# Mutating a helical minibinder against an Anaeromyxobacter PatA-like domain

The target is a PatA-like N-terminal domain-containing protein from Anaeromyxobacter: MGAQNPPPCVVRLDDVETLDSAASDRLLALAREAATGELTCYCASGRMQLYLQRGRVAWASDPRHQRAFTAHLKEHARVRAEDIEAVVDSCRATGRPIGETLIERGLATEAQVRAALRHQIGLALHIGRCASKGELAFAPRNYADYDPRFTFGASELIDEEERTARANPTPAPRREPPGR

The starting design is a 66-residue minibinder: RTQEELEAEYTALFKEFQRLERAGASEAELNAVEDKMYPVKREILDKFGLGAFPLLDEYLNFKDEQ

Predicted complex (target, then binder):
Amino acid sequence: MGAQNPPPCVVRLDDVETLDSAASDRLLALAREAATGELTCYCASGRMQLYLQRGRVAWASDPRHQRAFTAHLKEHARVRAEDIEAVVDSCRATGRPIGETLIERGLATEAQVRAALRHQIGLALHIGRCASKGELAFAPRNYADYDPRFTFGASELIDEEERTARANPTPAPRREPPGR
Amino acid sequence: RTQEELEAEYTALFKEFQRLERAGASEAELNAVEDKMYPVKREILDKFGLGAFPLLDEYLNFKDEQ
């Protein structure tokens, strides 16, 4: 307990248009340090978390903008909802990774699983970088090793997000709900 | 604490978050629940690894969708 007390890694962000440069700089610094742990953006609109292992991003979590991974698989990889449900139920019972299991069952390719995961991580990064005012905090952790196939470099994610933002001049997190 | 016990605690908080969100709770109320979720999530990750939590997260999100 004492050895894992909250680290003094809180960075308060001044009133700027976005968290953009501060979040990018922090993520790149953590990548250079080969850091393992959770980078959290605290802002008025919620918590966004990136999970790092040895400087690479392996997962993202945002309870308010969730389901991006499985939604992407359904929409872009055409994986049937019933098949995803079966895999999720099986993986929960066995503790095995969902992405690996989808590939093993021939339901999705490695490229499709990586694309869905990249989408989820990229969305969380974009929302966090576009939030006005907030705090960045990093909590060091000691995670078990993960499959490198399902991790992404910080520079890769930032470059992709910047390219998307330049092509779409809608910078604010104030987004229309996915209507339909 | 076992993985099952931690996941049950996280699941209860996840359901509370969803209830509050659907009820139109303020951002501060939602943030307060997330702050309770965060330590449980950290313990799951520390004890059982990165793969254990994304699986739980996607499971809960998928089941809530239905």

The target site is rich in arginine. Binder helix 2 crosses strands bearing Arg47, Gln49 and Tyr51 and, together with helix 1, meets the loop from Pro63 to Arg67. Binder helix 3 covers a more hydrophobic patch that includes target Trp59, Val88 and Ile98.

All structures and changes in binding described here come from computation, not experiment. Each mutant is built on and compared with the template, the best design so far, which is initially the starting design.

## Glu27Lys/Leu45Lys

Glu27Lys/Leu45Lys, both in helix 2, is predicted to impair binding. In the template, Glu27 forms a salt bridge with target Arg64, and Leu45 rests against target Glu38 and Tyr51. The mutant cannot be placed reliably, so its contacts are unknown, but Lys27 may turn an attraction into a repulsion.

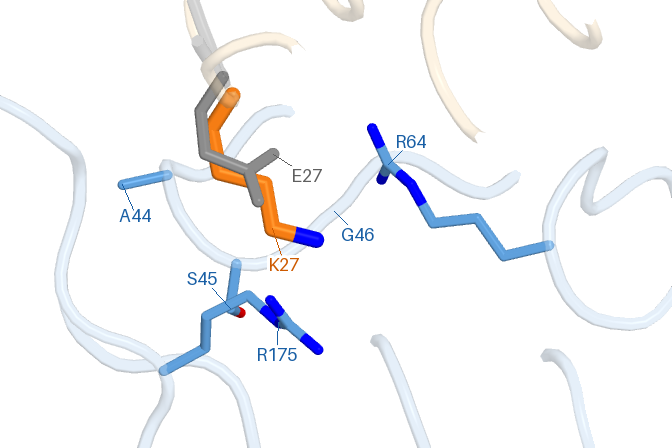
Glu27Lys, with the old side chain gray, the new one orange and target residues, including Ser45 and Arg64, blue. The close-ups each come from a single predicted structure, whose polar contacts are dashed; the discussion ignores those that don't recur across predictions.

## Arg42Glu/Tyr59Asp

Predicted affinity decreases with Arg42Glu/Tyr59Asp. Binder Arg42 lies against target Glu38 and Arg141, while binder Tyr59 covers target Val88 and Arg92. No dependable model of the new complex emerges. Reversing the charge at 42 might merely trade repulsion from Arg141 for repulsion from Glu38, and aspartate offers less packing surface than tyrosine.

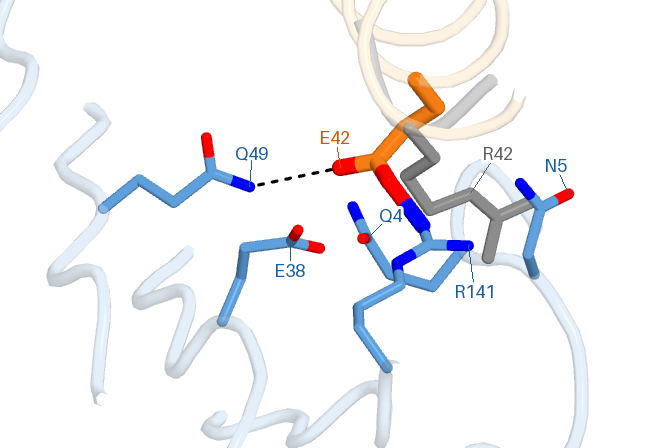
Arg42Glu beside target Glu38, Gln49 and Arg141.

## Glu34Gln/Tyr59Glu

Glu34Gln/Tyr59Glu is predicted to be neutral, so the template stays. In helix 2, Gln34 keeps its packing against target Arg47 and Pro63, with a hydrogen bond to Arg64 replacing the salt bridge. Binder Glu59 gains a salt bridge to target Arg92 but sits near Asp89, and binder Lys63 loses its bridges to target Glu85 and Asp89. These gains and losses plausibly cancel.

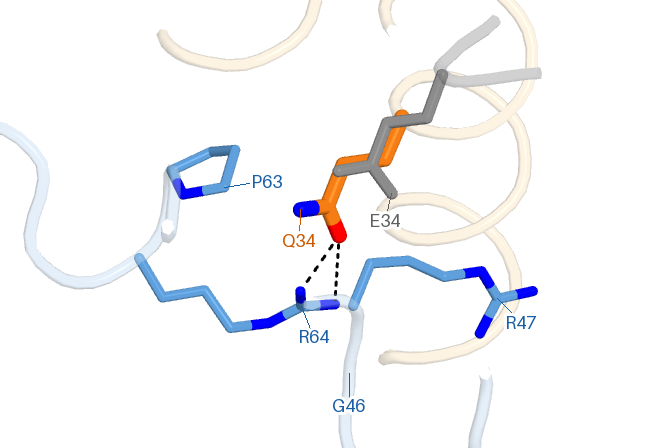
Glu34Gln with target Arg47, Pro63 and Arg64.

## Asp35Val/Lys41Tyr

The helix 2 pair Asp35Val/Lys41Tyr is computed to be strongly unfavorable. The template's Asp35 pairs with target Arg47, and its Lys41 donates hydrogen bonds to target Gln49 and Ser61. Valine cannot form a salt bridge, and a rigid ring may not fit where lysine reaches. With the mutant's position uncertain, either could be responsible.

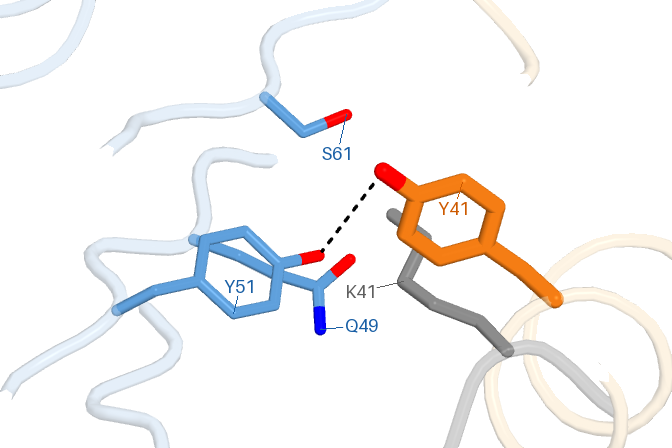
Lys41Tyr among target Gln49, Tyr51 and Ser61.

## Asn61Trp/Phe62Thr

With Asn61Trp/Phe62Thr, at the end of helix 3, the modelled interaction is about as strong as before, and neither mutation is kept. Binder Trp61 adds target Pro63 to the asparagine's contacts with Gln66 and Arg67. Binder Thr62 touches target Glu85 and Val88, where phenylalanine touched Ile84 and Glu85. An aromatic ring at 62 seems dispensable, at least in this pairing.

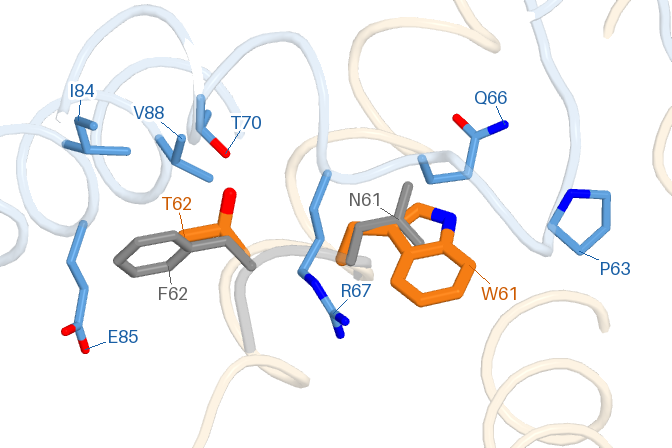
Asn61Trp/Phe62Thr near target Pro63, Gln66, Arg67, Glu85 and Val88.

## Leu30Tyr/Glu34Arg

Leu30Tyr/Glu34Arg is predicted to be deleterious. Both original binder residues engage target Arg64, Leu30 by packing and Glu34 through a salt bridge. The new contacts cannot be trusted, but an arginine at 34 would bring positive charge close to target Arg47 and Arg64, a likely cost.

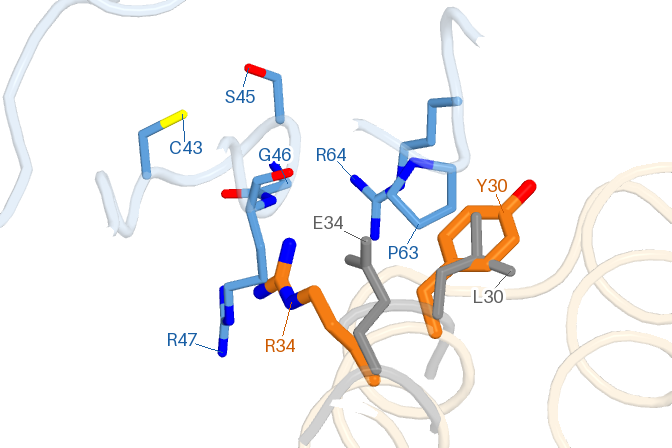
Leu30Tyr/Glu34Arg laid onto the template's pose, with target Arg47, Pro63 and Arg64.

## Asn31Lys/Glu34Lys

The modelled interaction gets much weaker with Asn31Lys/Glu34Lys. In the template, Asn31 and Glu34 both lean on target Arg47 and hold Arg64, by a hydrogen bond and a salt bridge respectively. The mutant has no well-defined placement. Two lysines facing two arginines suggest repulsion, on top of the loss of hydrogen-bond acceptors.

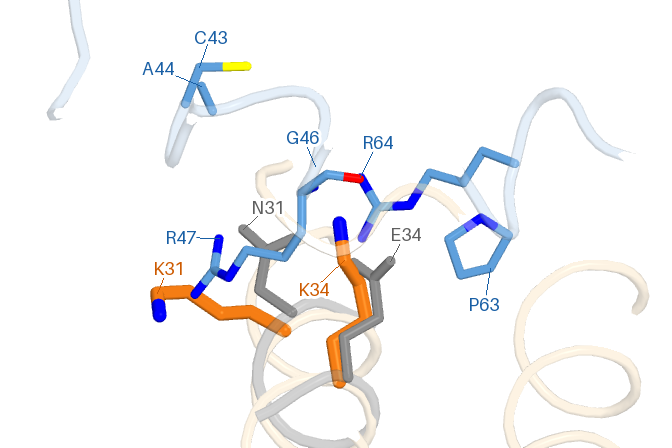
Asn31Lys/Glu34Lys superimposed on the template's pose, near target Cys43, Arg47 and Arg64.

## Leu30Glu/Glu65Lys

Leu30Glu/Glu65Lys leaves predicted affinity essentially unchanged and is not carried forward. Binder Glu30 replaces leucine's packing against target Arg64 with a salt bridge. In the binder's tail, Glu65 had touched target Arg67 and paired with Lys74, whereas Lys65 finds no lasting partner. One bridge may compensate for the other.

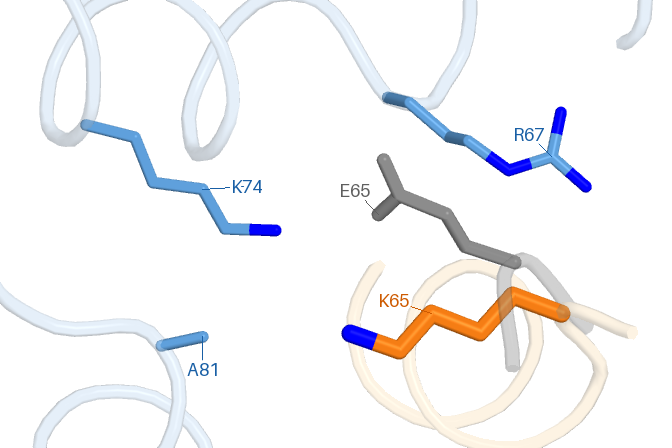
Glu65Lys with target Arg67, Lys74 and Ala81.

## Glu34Leu/Lys41Phe

For Glu34Leu/Lys41Phe, predicted affinity decreases sharply. These hydrophobic side chains cannot reproduce binder Glu34's salt bridge to target Arg64 or binder Lys41's hydrogen bonds to target Gln49 and Ser61, and no reliable complex is found. As with Lys41Tyr, a ring at 41 accompanies a large loss, although neither mutant isolates it.

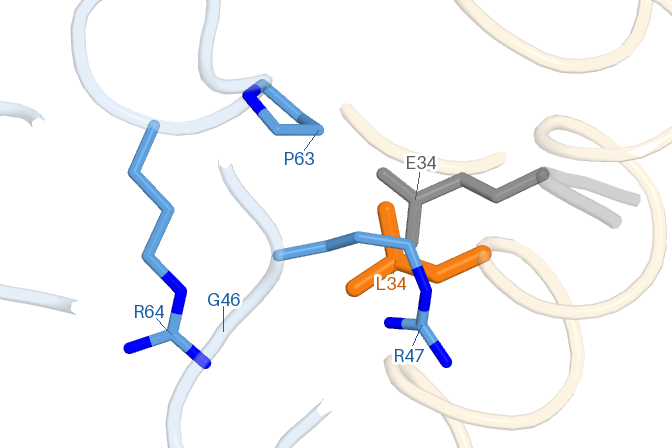
Glu34Leu facing target Arg47, Pro63 and Arg64.

## Gln18Asn/Glu58Gln

Gln18Asn/Glu58Gln is predicted to improve binding greatly and becomes the template. In helix 1, Gln18 had no stable partner, but the shorter Asn18 hydrogen-bonds to target Gln66, which binder Phe14 now touches too.

In helix 3, Glu58 lay against target Trp59, Phe69, Thr70 and Ile98. Gln58 retains the Trp59 and Ile98 contacts and adds a hydrogen bond to the Ile98 backbone. An amide is cheaper to remove from water than a carboxylate, which may suit this largely nonpolar patch. The two mutations' shares of the gain cannot be separated.

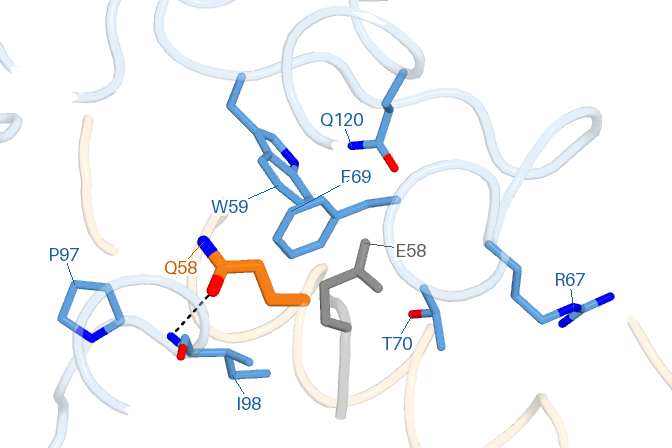
Glu58Gln among target Trp59, Phe69, Thr70 and Ile98.

## Asn18Lys/Arg22Phe

Asn18Lys/Arg22Phe, in helix 1, is computed to be unfavorable. Binder Lys18 exchanges the hydrogen bond to target Gln66 for one to the Pro63 backbone and approaches the positive Arg67. Binder Phe14 also leaves Gln66. Since binder position 22 makes no consistent contact before or after, the change at 18 is the likelier cause.

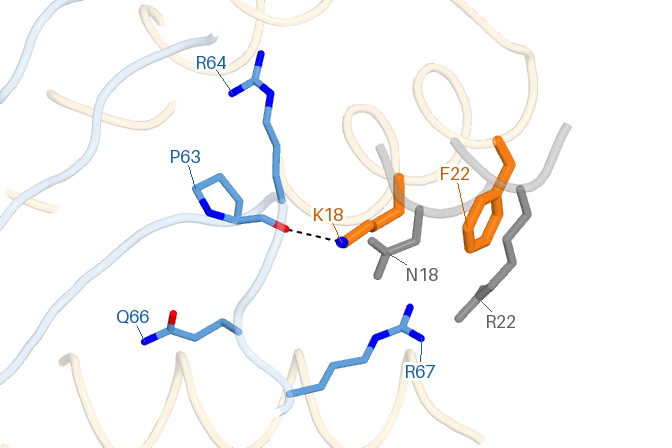
Asn18Lys/Arg22Phe with target Pro63, Gln66 and Arg67.

## Glu21Arg/Pro54Ile

Predicted affinity increases with Glu21Arg/Pro54Ile, and both mutations join the template. In helix 3, Pro54 touched target Tyr51, Trp59 and Tyr146; Ile54 keeps the last two and reaches Ala58. Its branched side chain may fill this hydrophobic surface better, and binder Lys41 gains a hydrogen bond to target Tyr51. Binder Glu21 only grazed target Arg64 and Gln66, while Arg21 lies near target Arg67, a like-charge approach that does not explain the gain.

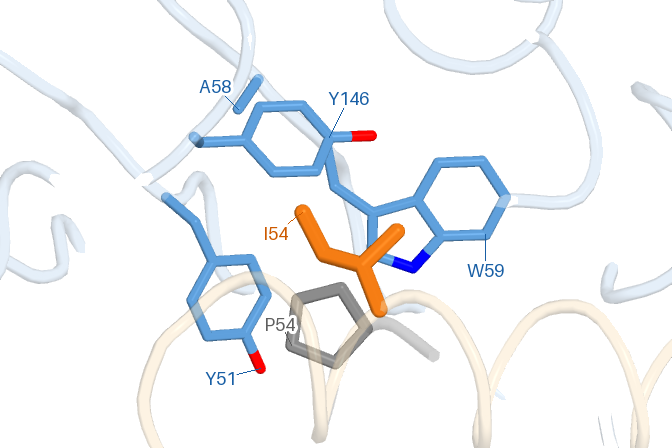
Pro54Ile against target Tyr51, Ala58, Trp59 and Tyr146.

## Glu7Gln/Glu34Asp

Glu7Gln/Glu34Asp is computed to be neutral, leaving the template as it is. In helix 1, Gln7 holds target Arg92 by a hydrogen bond instead of a salt bridge. The shorter Asp34 of the binder bridges to target Arg47 instead of Arg64, and binder Glu27 and Leu30 also release Arg64. Position 34 apparently can work with either arginine.

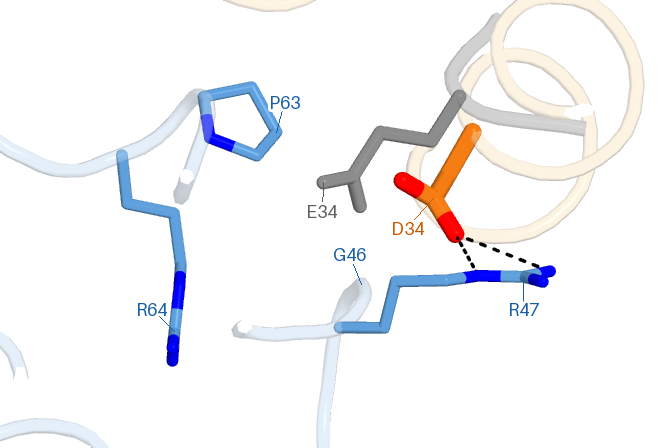
Glu34Asp near target Gly46, Arg47 and Arg64.

## Phe17Met/Gly51Glu

Predicted binding holds steady with Phe17Met/Gly51Glu, which is not retained. Binder Phe17 sits against target Pro63 and Arg64, which methionine only brushes. Conversely, binder Glu51 makes fuller contact with target Tyr146 than glycine did. Packing gained in helix 3 may offset packing lost in helix 1, though salt bridges also shift elsewhere.

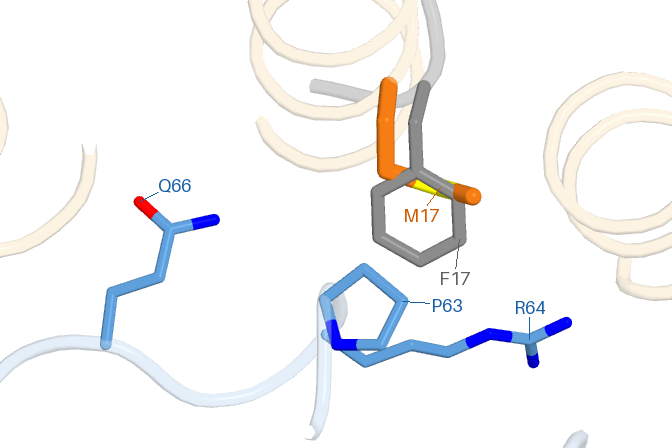
Phe17Met beside target Pro63, Arg64 and Gln66.

## Leu50Pro/Asn61Asp

With Leu50Pro/Asn61Asp, the modelled interaction gets weaker. Binder Leu50 nestles among target Tyr51, Tyr143 and Tyr146, but proline reaches only Tyr143 and could also disturb helix 3. Binder Asp61 trades asparagine's hydrogen bond to the target Gln66 backbone for bonds to the backbone of Arg67, Ala68 and Thr70 and to the Thr70 hydroxyl. These may be outweighed by the lost packing and the loss of binder Asp46's salt bridge to target Arg141.

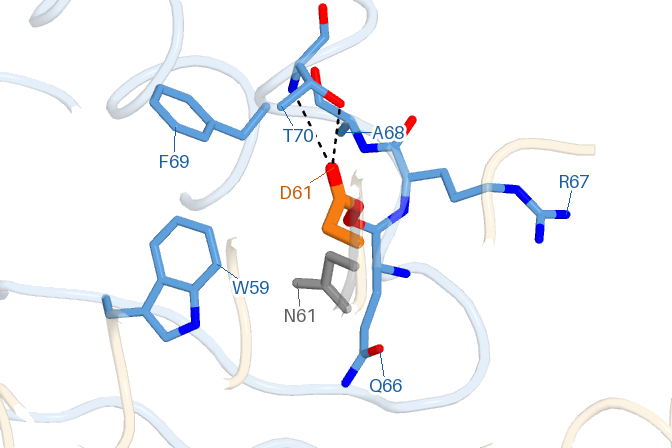
Asn61Asp with target Gln66, Arg67, Ala68 and Thr70.

## Leu45Ala/Phe62Glu

Leu45Ala/Phe62Glu is predicted to be beneficial and becomes the template. Binder Ala45 touches target Tyr143, where leucine touched Tyr51. Binder Phe62 lay against target Thr70, Ile84, Glu85 and Val88; Glu62 instead contacts Arg67, Phe69, Thr70 and Ile98, hydrogen-bonding to both the backbone and side chain of Thr70. That threonine lies near the start of a target helix, where free backbone NH groups welcome a carboxylate. Such capping could explain the gain, although Ala45 may contribute.

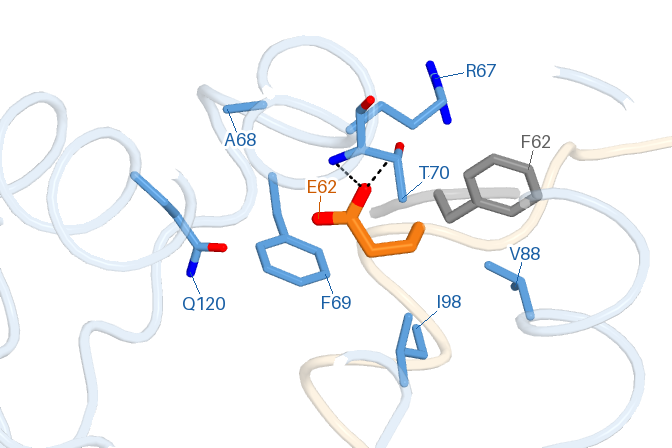
Phe62Glu among target Arg67, Phe69, Thr70 and Ile98.

## The final design

The best design overall carries Gln18Asn/Glu21Arg/Leu45Ala/Pro54Ile/Glu58Gln/Phe62Glu. Its interface is modelled with confidence, and its predicted binding is far stronger than at the start.

Its sequence is: RTQEELEAEYTALFKEFNRLRRAGASEAELNAVEDKMYPVKREIADKFGLGAFILLDQYLNEKDEQ

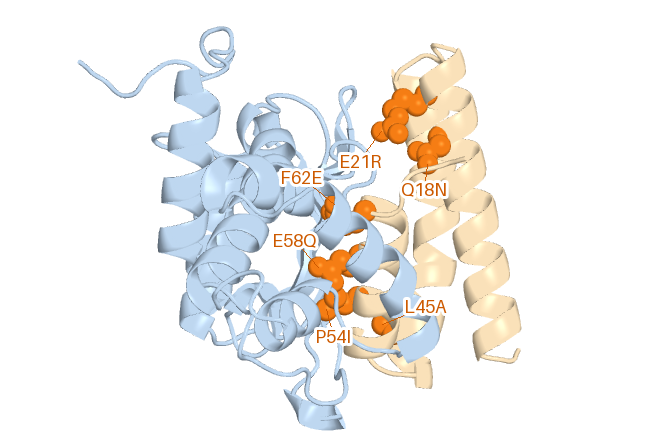
The whole final complex, with the target pale blue, the binder pale orange and side chains that differ from the start as orange spheres.

## What this target wants from a binder

The predictions favor acids and amides facing target Arg47 and Arg64, supplied by binder Glu27, Asn31, Glu34 and Asp35. Position 34 tolerates glutamine or aspartate. They also favor keeping binder Lys41 as a hydrogen-bond donor to target Gln49 and Ser61, and a short amide at binder position 18 for target Gln66.

Along helix 3, the favored designs place aliphatic Leu50 and Ile54 against the target's tyrosines and Trp59, neutral Gln58 beside target Ile98, and the Glu62 carboxylate at target Thr70. Binder positions 7, 17, 51 and 65 appear more forgiving.

The predictions argue against positive charge at binder positions 27, 31 and 34, lysine at 18 or 45, hydrophobic replacements at 34 and 35, aromatic rings at 41, proline at 50, and acids at 42 and 59 together. Because the mutations come in pairs, each single-position preference remains an inference.